Designing a minibinder against ribonuclease H

The surface this binder covers is the edge of a β-sheet, together with the helices and loops beside it, on ribonuclease H from the Bacteroidota/Chlorobiota group. None of these binders has been made or tested, and every structure and outcome is a computed prediction.

Target: MTSEIIIKAYTDGSCHTKHKVGAWAAIIFTADEEIVLKSAELNTTNQRMELSAVLNVLDYLKTNKLNDSKIVIYTDSQYVVGIEGRMYKFKTQDYRTKNGEAIRNEDLVRKLVYFIENMNIYFVKVKAHQKETDTKNYNRFVDKLCRKLVREYVSENCKE

Starting binder, 63 residues: MSEVERILRRARSAEEAVRLLEERGYKDVEIAYNENGTAIALDKDGKVLGEARPSEELLRSLR

The two are predicted to dock like this:
């Protein structure tokens, strides 16, 4: 057993179905810091926001030279987790469906596959009914932040 | 091979891995995995307790 410094990131994404306003949020714990990343945007989907949360964490870590550590990603997205299991298929089929069309979210999926192949990434899938823990608290934090960002964006930009 | 590694190699699910580790006195354990098929067990402080290539069943349960 070794005492390794790992980086944990809790991620979430949300999208308002009526207005198609989405947000993503993440909190990153390094050895020395907590970093909150967040954004909102129009004309998006829940799946794109879930991917964006993870991608922005990984981009932040690479840009800040933290990409050699073990990185543990918390997400409640089966879609994001399922991309890792399908990487070989995506690559061999050049990110195309059997009908020759690009897979859904090809742009973001390509980026995630690149990061997974070039960084030391581990996934922990969040379960909704976990006991009170730090993980449950931070998952709740990013969920609340996402929902707040969506509400604020809709309030400011989508009034009727 | 550590007991954590043995458990990761034989457990059939993340839930079973956690249960077996709890039986051995480990608390608040999480199981994570990467694209190379390696699993790690983490304690509540994020410390790596052990690392192994999991059983095929465990890997399927994580994905």
């Amino acid at each position: 057993m070794t005492s390794e410094i790992i980086i944990k990131a809790y991620t979430d994404g949300s999208c308002h179905t009526k207005h198609k306003v989405g947000a993503w949020a993440a909190i990153i714990f390094t050895a020395d810091e907590e970093i909150v990343l967040k954004s909102a945007e129009l004309n998006t989907t829940n799946q794109r926001m879930e991917l964006s949360a993870v991608l922005n964490v990984l981009d932040y870590l690479k840009t800040n030279k933290l990409n050699d550590s073990k990185i543990v990603i918390y997400t409640d997205s089966q879609y994001v987790v399922g991309i890792e299991g399908r990487m070989y298929k995506f690559k061999t089929q050049d990110y195309r469906t059997k009908n020759g069309e690009a897979i859904r979210n090809e742009d973001l999926v390509r980026k995630l596959v690149y990061f997974i192949e070039n960084m030391n990434i581990y996934f922990v899938k969040v379960k909704a009914h976990q006991k009170e823990t730090d993980t449950k608290n931070y998952n709740r934090f990013v969920d609340k932040l996402c929902r707040k960002l969506v509400r604020e964006y809709v309030s400011e930009n989508c009034k009727e | 091979m550590s007991e954590v590694e043995r458990i990761l190699r034989r457990a059939r699910s993340a839930e079973e891995a956690v249960r077996l580790l709890e039986e051995r006195g480990y608390k608040d354990v999480e199981i994570a995995y990467n694209e190379n098929g390696t699993a790690i067990a983490l304690d509540k402080d994020g410390k790596v307790l052990g690392e192994a290539r999991p059983s095929e069943e465990l890997l399927r349960s994580l994905r």

At the outset, the binder's first strand runs alongside target residues Tyr122 to Val124. Each candidate carries substitutions in the binder and is compared with the template, the best design so far.

1. Problem: What does L20M do in the binder's second helix? Solution: The candidate ranks about the same, and the template stays. Neither leucine nor methionine keeps a steady hold on the target, so this exchange of similar nonpolar side chains has little to alter at the interface.

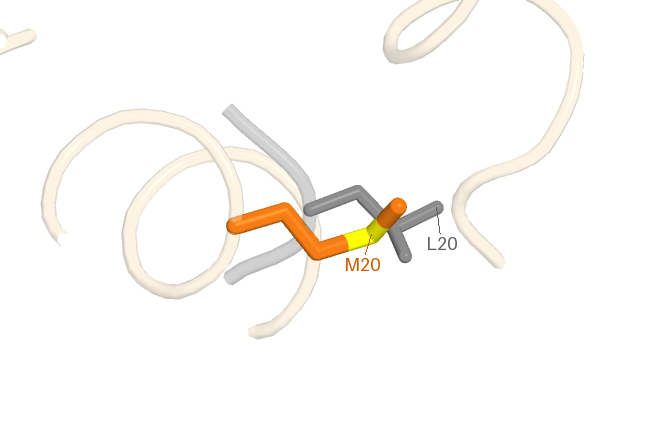
L20M, with no target residue near enough to draw; close-ups show the old side chain in gray, the new in orange and target residues in blue. In every panel, a dashed line is a polar contact in that particular model; only those that persist from model to model count as bonds in the text.

2. Problem: How does E30K fare in the first strand? Solution: It ranks worse. Glu30 lies against the target's Tyr74 and hydrogen-bonds to it and to Thr135, whereas the lysine candidate cannot be placed with confidence. These hydroxyl groups probably favor an acceptor, which lysine's side chain is not.

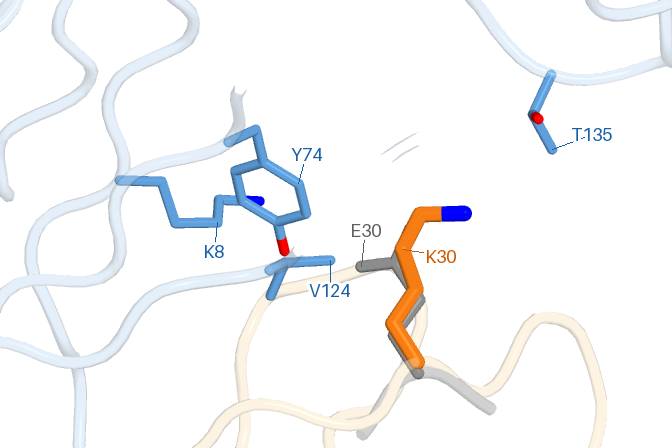
E30K with target Lys8, Tyr74, Val124 and Thr135.

3. Problem: What follows from A32E in the first strand with I40T in the second? Solution: The pair ranks far worse. Binder Ala32 rests on target Val124, and binder Ile40 on target Tyr122, but the candidate has no reliable binding mode. Both substitutions bring polar groups to nonpolar contacts, and either could be responsible.

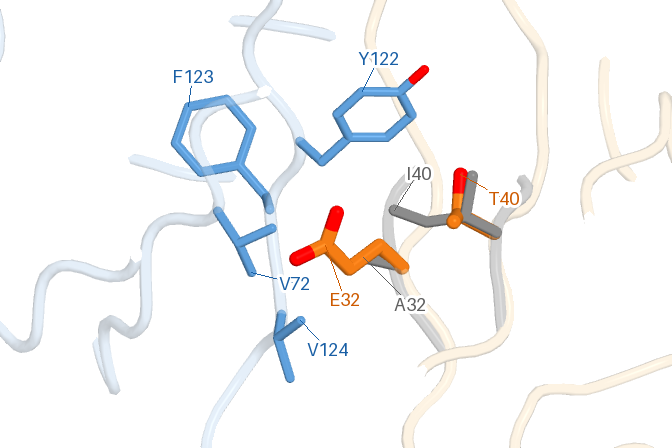
A32E and I40T, overlaid on the template's pose, with target Val72, Tyr122, Phe123 and Val124.

4. Problem: What about E35S, in the loop after the first strand? Solution: This candidate ranks better and becomes the template. Serine keeps the backbone hydrogen bond and close contact with target Glu84, while giving up glutamate's contact with target Ile116. Plausibly, a short, neutral side chain fits more easily and removes repulsion between neighboring acids.

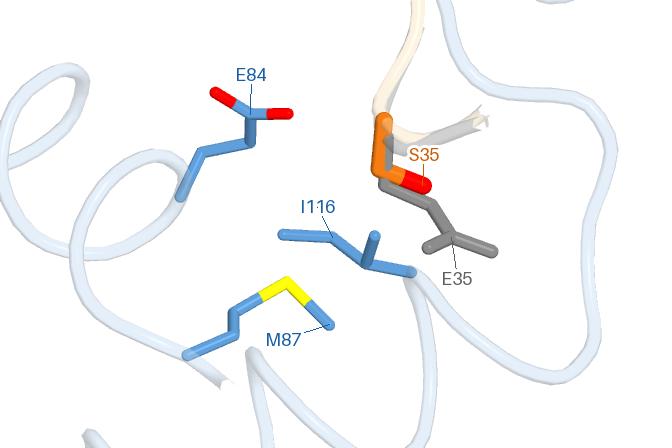
E35S with target Glu84, Met87 and Ile116.

5. Problem: How do the adjacent substitutions A32V and Y33R compare? Solution: Together they rank far worse. In the template, Ala32 only grazes target Val72 and Tyr122 to Val124, while Tyr33 leans on target Phe123 and pairs with its backbone. The new placement is uncertain. Added bulk or added charge might disturb this pairing, but their effects cannot be separated.

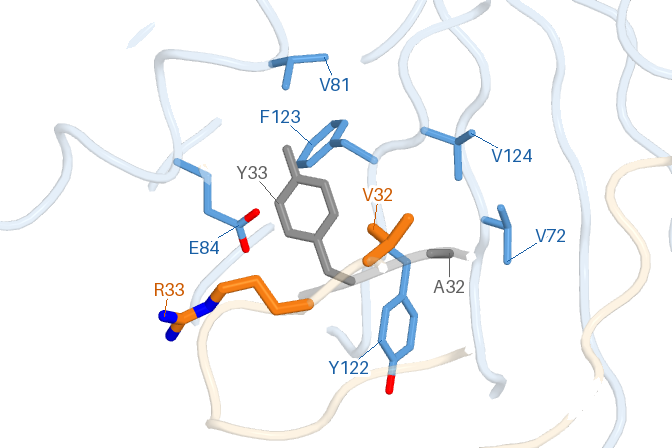
A32V and Y33R with target Val72, Glu84, Tyr122, Phe123 and Val124.

6. Problem: What does A32N do alone? Solution: The ranking is far worse. Alanine's light contact with the target's Val72, Tyr122, Phe123 and Val124 gives way to a complex that cannot be modelled confidently. An amide is probably too large and polar here, so a lightly touching residue need not have room to grow.

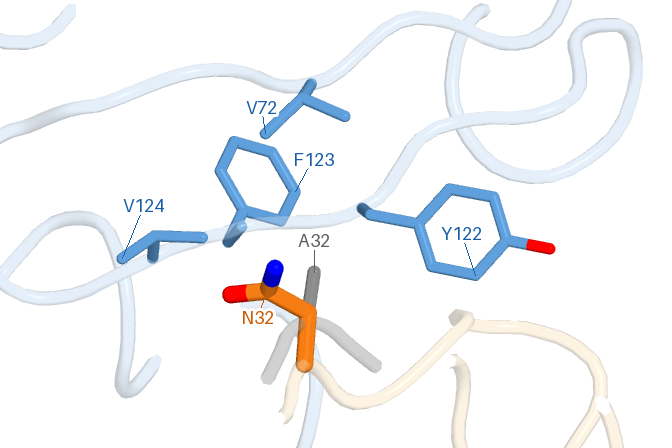
A32N with target Val72, Tyr122, Phe123 and Val124.

7. Problem: What comes of I40L and E51L, in the second and third strands? Solution: The candidate ranks better, and both leucines enter the template. Leu40 keeps isoleucine's contact with target Tyr122 and also reaches target Lys70. Leu51 trades glutamate's salt bridge to Lys70 and hydrogen bond to Tyr122 for packing against Lys70. Elsewhere, binder Ala14 and Val18 meet target Val126, and binder Ile31 gains a backbone hydrogen bond to target Lys125. Lysine's hydrocarbon stem may make a good nonpolar partner, though neither leucine can be credited alone.

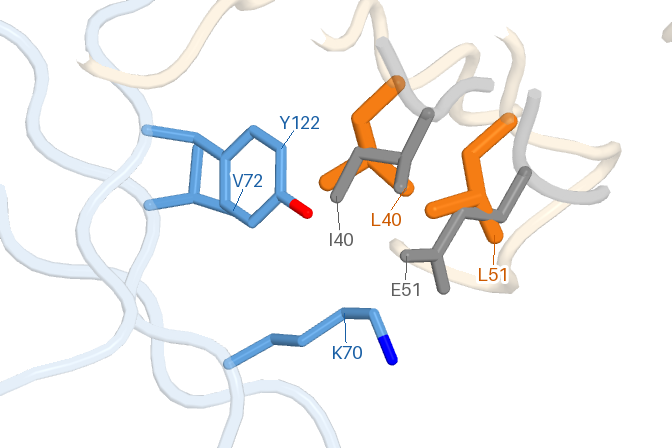
I40L and E51L with target Lys70, Val72 and Tyr122.

8. Problem: Where does A32S land? Solution: It ranks far worse. Ala32 now sits against the target's Tyr122 and Val124, and with serine no dependable arrangement emerges. Since serine is only slightly larger, the likely cost is burying a hydroxyl without a partner.

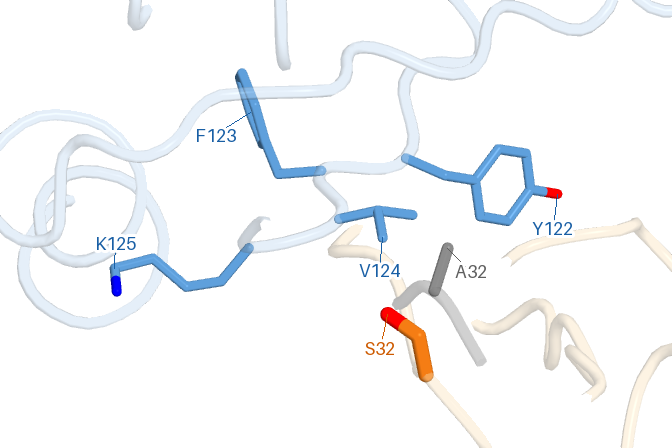
A32S with target Tyr122, Phe123, Val124 and Lys125.

9. Problem: What happens with I31L in the first strand and K47W in a loop? Solution: A far worse ranking results. Ile31 hydrogen-bonds through its backbone to target Lys125 and Val126, whereas Leu31 merely brushes Phe123 and Val124. Trp47 covers target Ser3, Glu4 and Ile5, where lysine only skimmed Ser3. Binder Tyr33 gains contact with Phe123, but Ala14 and Val18 leave Val126, and Ala32 leaves Val124. Either substitution may have shifted the binder, and the new contacts apparently cannot replace the strand pairing.

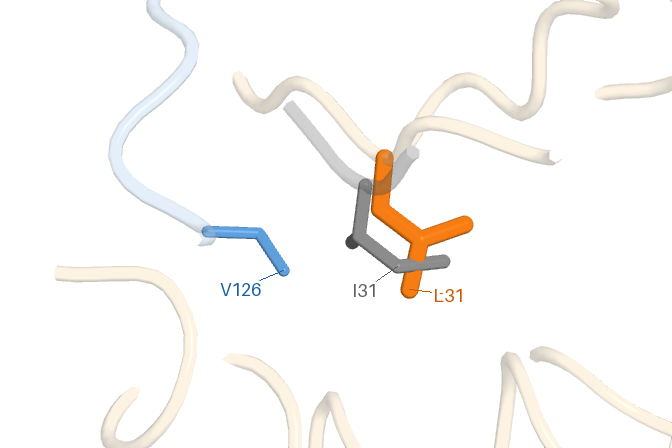
I31L with target Val126.

10. Problem: How does Y33M fare alongside L40F? Solution: This combination ranks far worse. The template's Tyr33 pairs with target Phe123 and touches Lys125, while its Leu40 fits against target Lys70 and Tyr122. The candidate's position is unresolved, so the contacts cannot tell us which substitution is at fault.

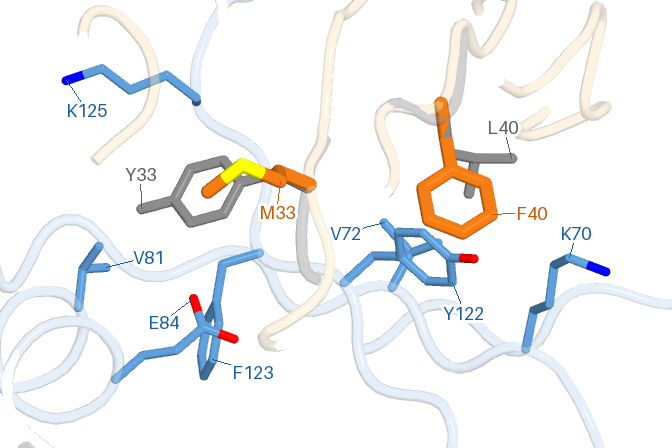
Y33M and L40F, overlaid on the template's pose, with target Lys70, Tyr122, Phe123 and Lys125.

11. Problem: What is the effect of D28N, just before the first strand? Solution: It ranks worse. Asp28 lightly touches target Ala128 and Thr133, and asparagine makes no lasting contact. The lost negative charge may matter, but such faint contacts explain little.

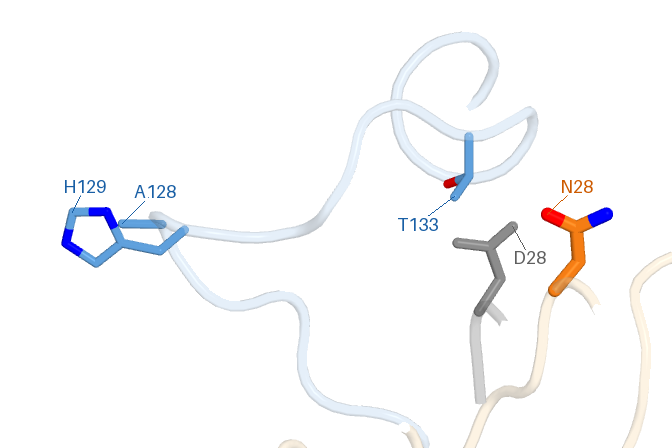
D28N with target Ala128, His129 and Thr133.

12. Problem: What does S35N do? Solution: The candidate ranks far worse. Asparagine retains serine's interactions with target Glu84 and reaches target Ile116, as glutamate did, while binder Val18 loses target Val126. Because asparagine is neutral, size seems to matter here as well as charge: a polar group pressed toward Ile116 may unsettle the fit.

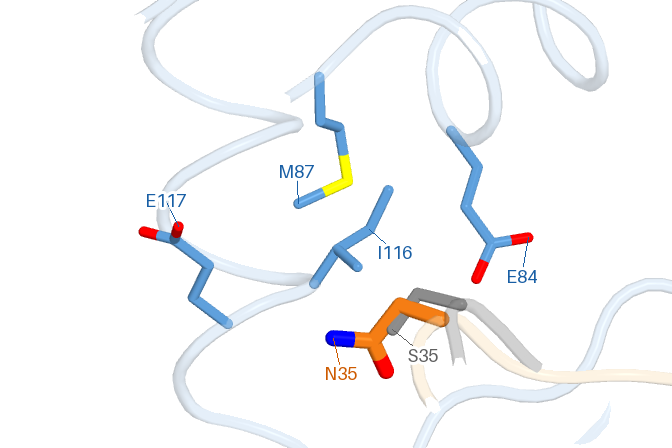
S35N with target Glu84, Met87, Ile116 and Glu117.

13. Problem: How do E22Q in the second helix and R63Y at the C-terminus compare? Solution: They rank worse. Gln22 loses glutamate's glancing contact with target His129. Unlike the now unengaged arginine, Tyr63 lies on target Val81 and Gly85 and hydrogen-bonds to Glu84, and binder Tyr33 gains contact with Phe123. However, binder Val18 leaves Val126, Glu30 loses its hydrogen bond to Thr135, and Ile31 its backbone bond to Lys125. These losses seem to outweigh the gains, whichever substitution causes them.

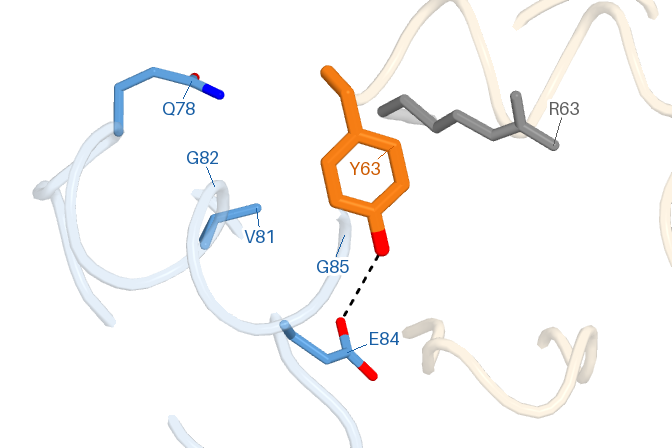
R63Y with target Gln78, Val81, Glu84 and Gly85.

14. Problem: What follows from A32G? Solution: Glycine ranks worse. Alanine's packing against target Tyr122 and Val124 fades to a light touch. Binder Asn34 gains a hydrogen bond to Tyr122, but Ala14 and Val18 leave target Val126, and Ile31 loses its backbone bond to Lys125. Removing the methyl probably leaves a gap and loosens the strand.

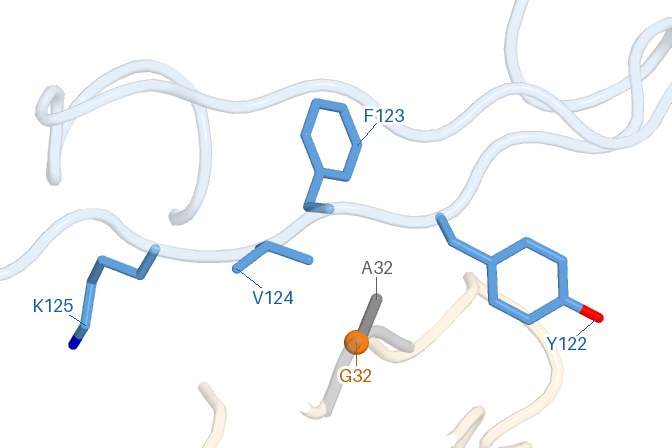
A32G with target Tyr122, Phe123, Val124 and Lys125.

15. Problem: And A32I? Solution: Isoleucine ranks far worse. Where alanine nestles against target Tyr122 and Val124, the substitution leaves no trustworthy model of the complex. Isoleucine is nonpolar too, so bulk is the likely obstacle. The site appears to accommodate a methyl and little more.

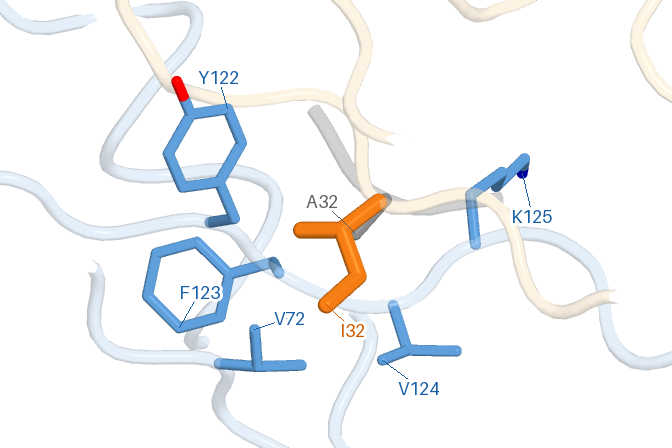
A32I, overlaid on the template's pose, with target Val72, Tyr122 and Val124.

16. Problem: What does Y33L do in the first strand? Solution: It ranks far better and becomes the template. Like tyrosine, leucine pairs with the backbone of target Phe123 and rests against Lys125, while binder Ala14 and Val18 lose target Val126. These contacts do not explain the gain, although a compact nonpolar side chain may sit more comfortably than the aromatic ring.

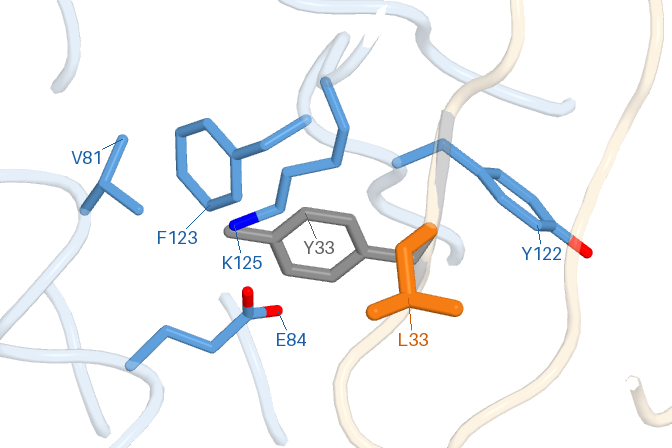
Y33L with target Val81, Glu84, Phe123 and Lys125.

17. Problem: How does E30M fare? Solution: The ranking is far worse. Glu30 lies against target Tyr74, Lys127 and Ala128, hydrogen-bonding to Tyr74 and the Ala128 backbone. Methionine touches Val124 and Lys127 without those bonds. Binder Val18 and Val29 newly engage Ala128 and Asn34 bonds to target Asn120, but Ile31 loses its packing with Val126. As with lysine, the missing carboxylate is the likely cause.

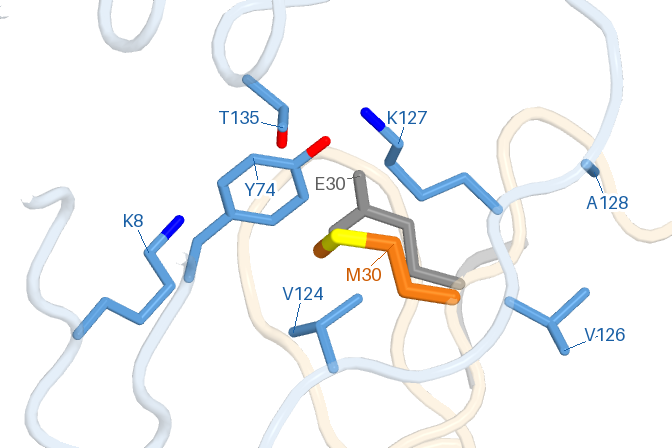
E30M with target Tyr74, Val124, Lys127 and Ala128.

18. Problem: What comes of A32K with the loop substitution G46I? Solution: The two rank far worse. Ala32 contacts target Tyr122 and Val124, and Gly46 skims target Ile6 and Lys8, but the candidate finds no convincing placement. Lysine's failure would fit the other results at position 32, though G46I is never tested alone.

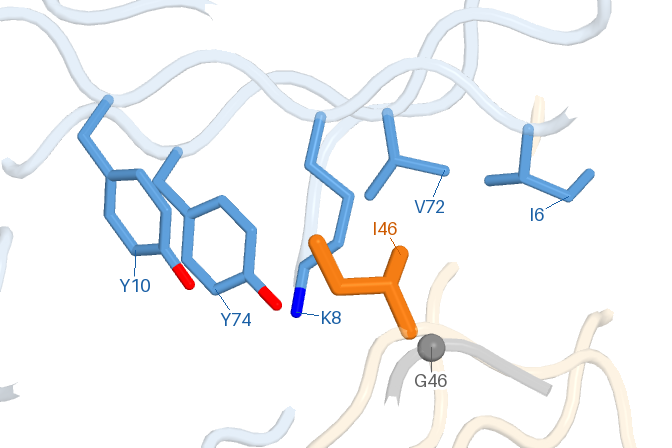
G46I, overlaid on the template's pose, with target Ile6, Lys8, Val72 and Tyr74.

The best design overall is candidate 16, carrying Y33L, E35S, I40L and E51L. It ranks far better than the start, and its interface is predicted with confidence.

Final binder: MSEVERILRRARSAEEAVRLLEERGYKDVEIALNSNGTALALDKDGKVLGLARPSEELLRSLR

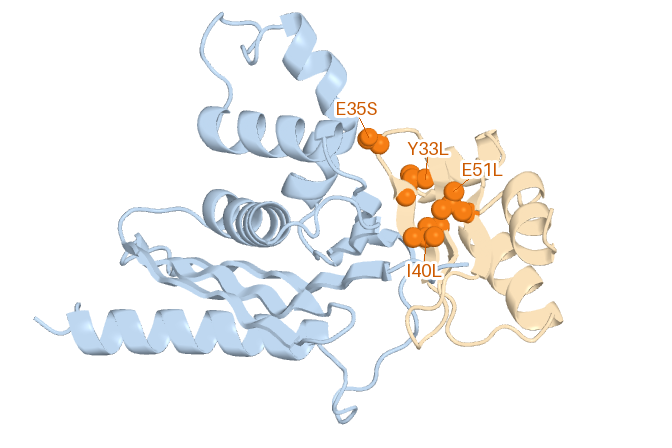
The final complex, with the target in pale blue, the binder in pale orange and side chains that differ from the start as orange spheres.

For this target, the predictions favor a binder strand that pairs with the sheet edge, Ile31 with target Lys125 and Val126, and Leu33 with target Phe123. Along that strand, they favor glutamate at 30 to accept hydrogen bonds from target Tyr74 and Ala128, alanine at 32 against target Tyr122 and Val124, and leucine over tyrosine at 33. A small, neutral serine suits position 35 beside target Glu84, and aspartate is preferred to asparagine at 28. Leucines at 40 and 51, tested only together, cover target Tyr122 and Lys70, while binder Leu42, Val48 and Leu62 add contacts with target Val72, Ile6 and Lys125, respectively.

The predictions argue against losing the carboxylate at 30, making position 32 larger, smaller or polar, placing longer polar side chains at 35, and gaining peripheral contacts at the expense of the paired strands.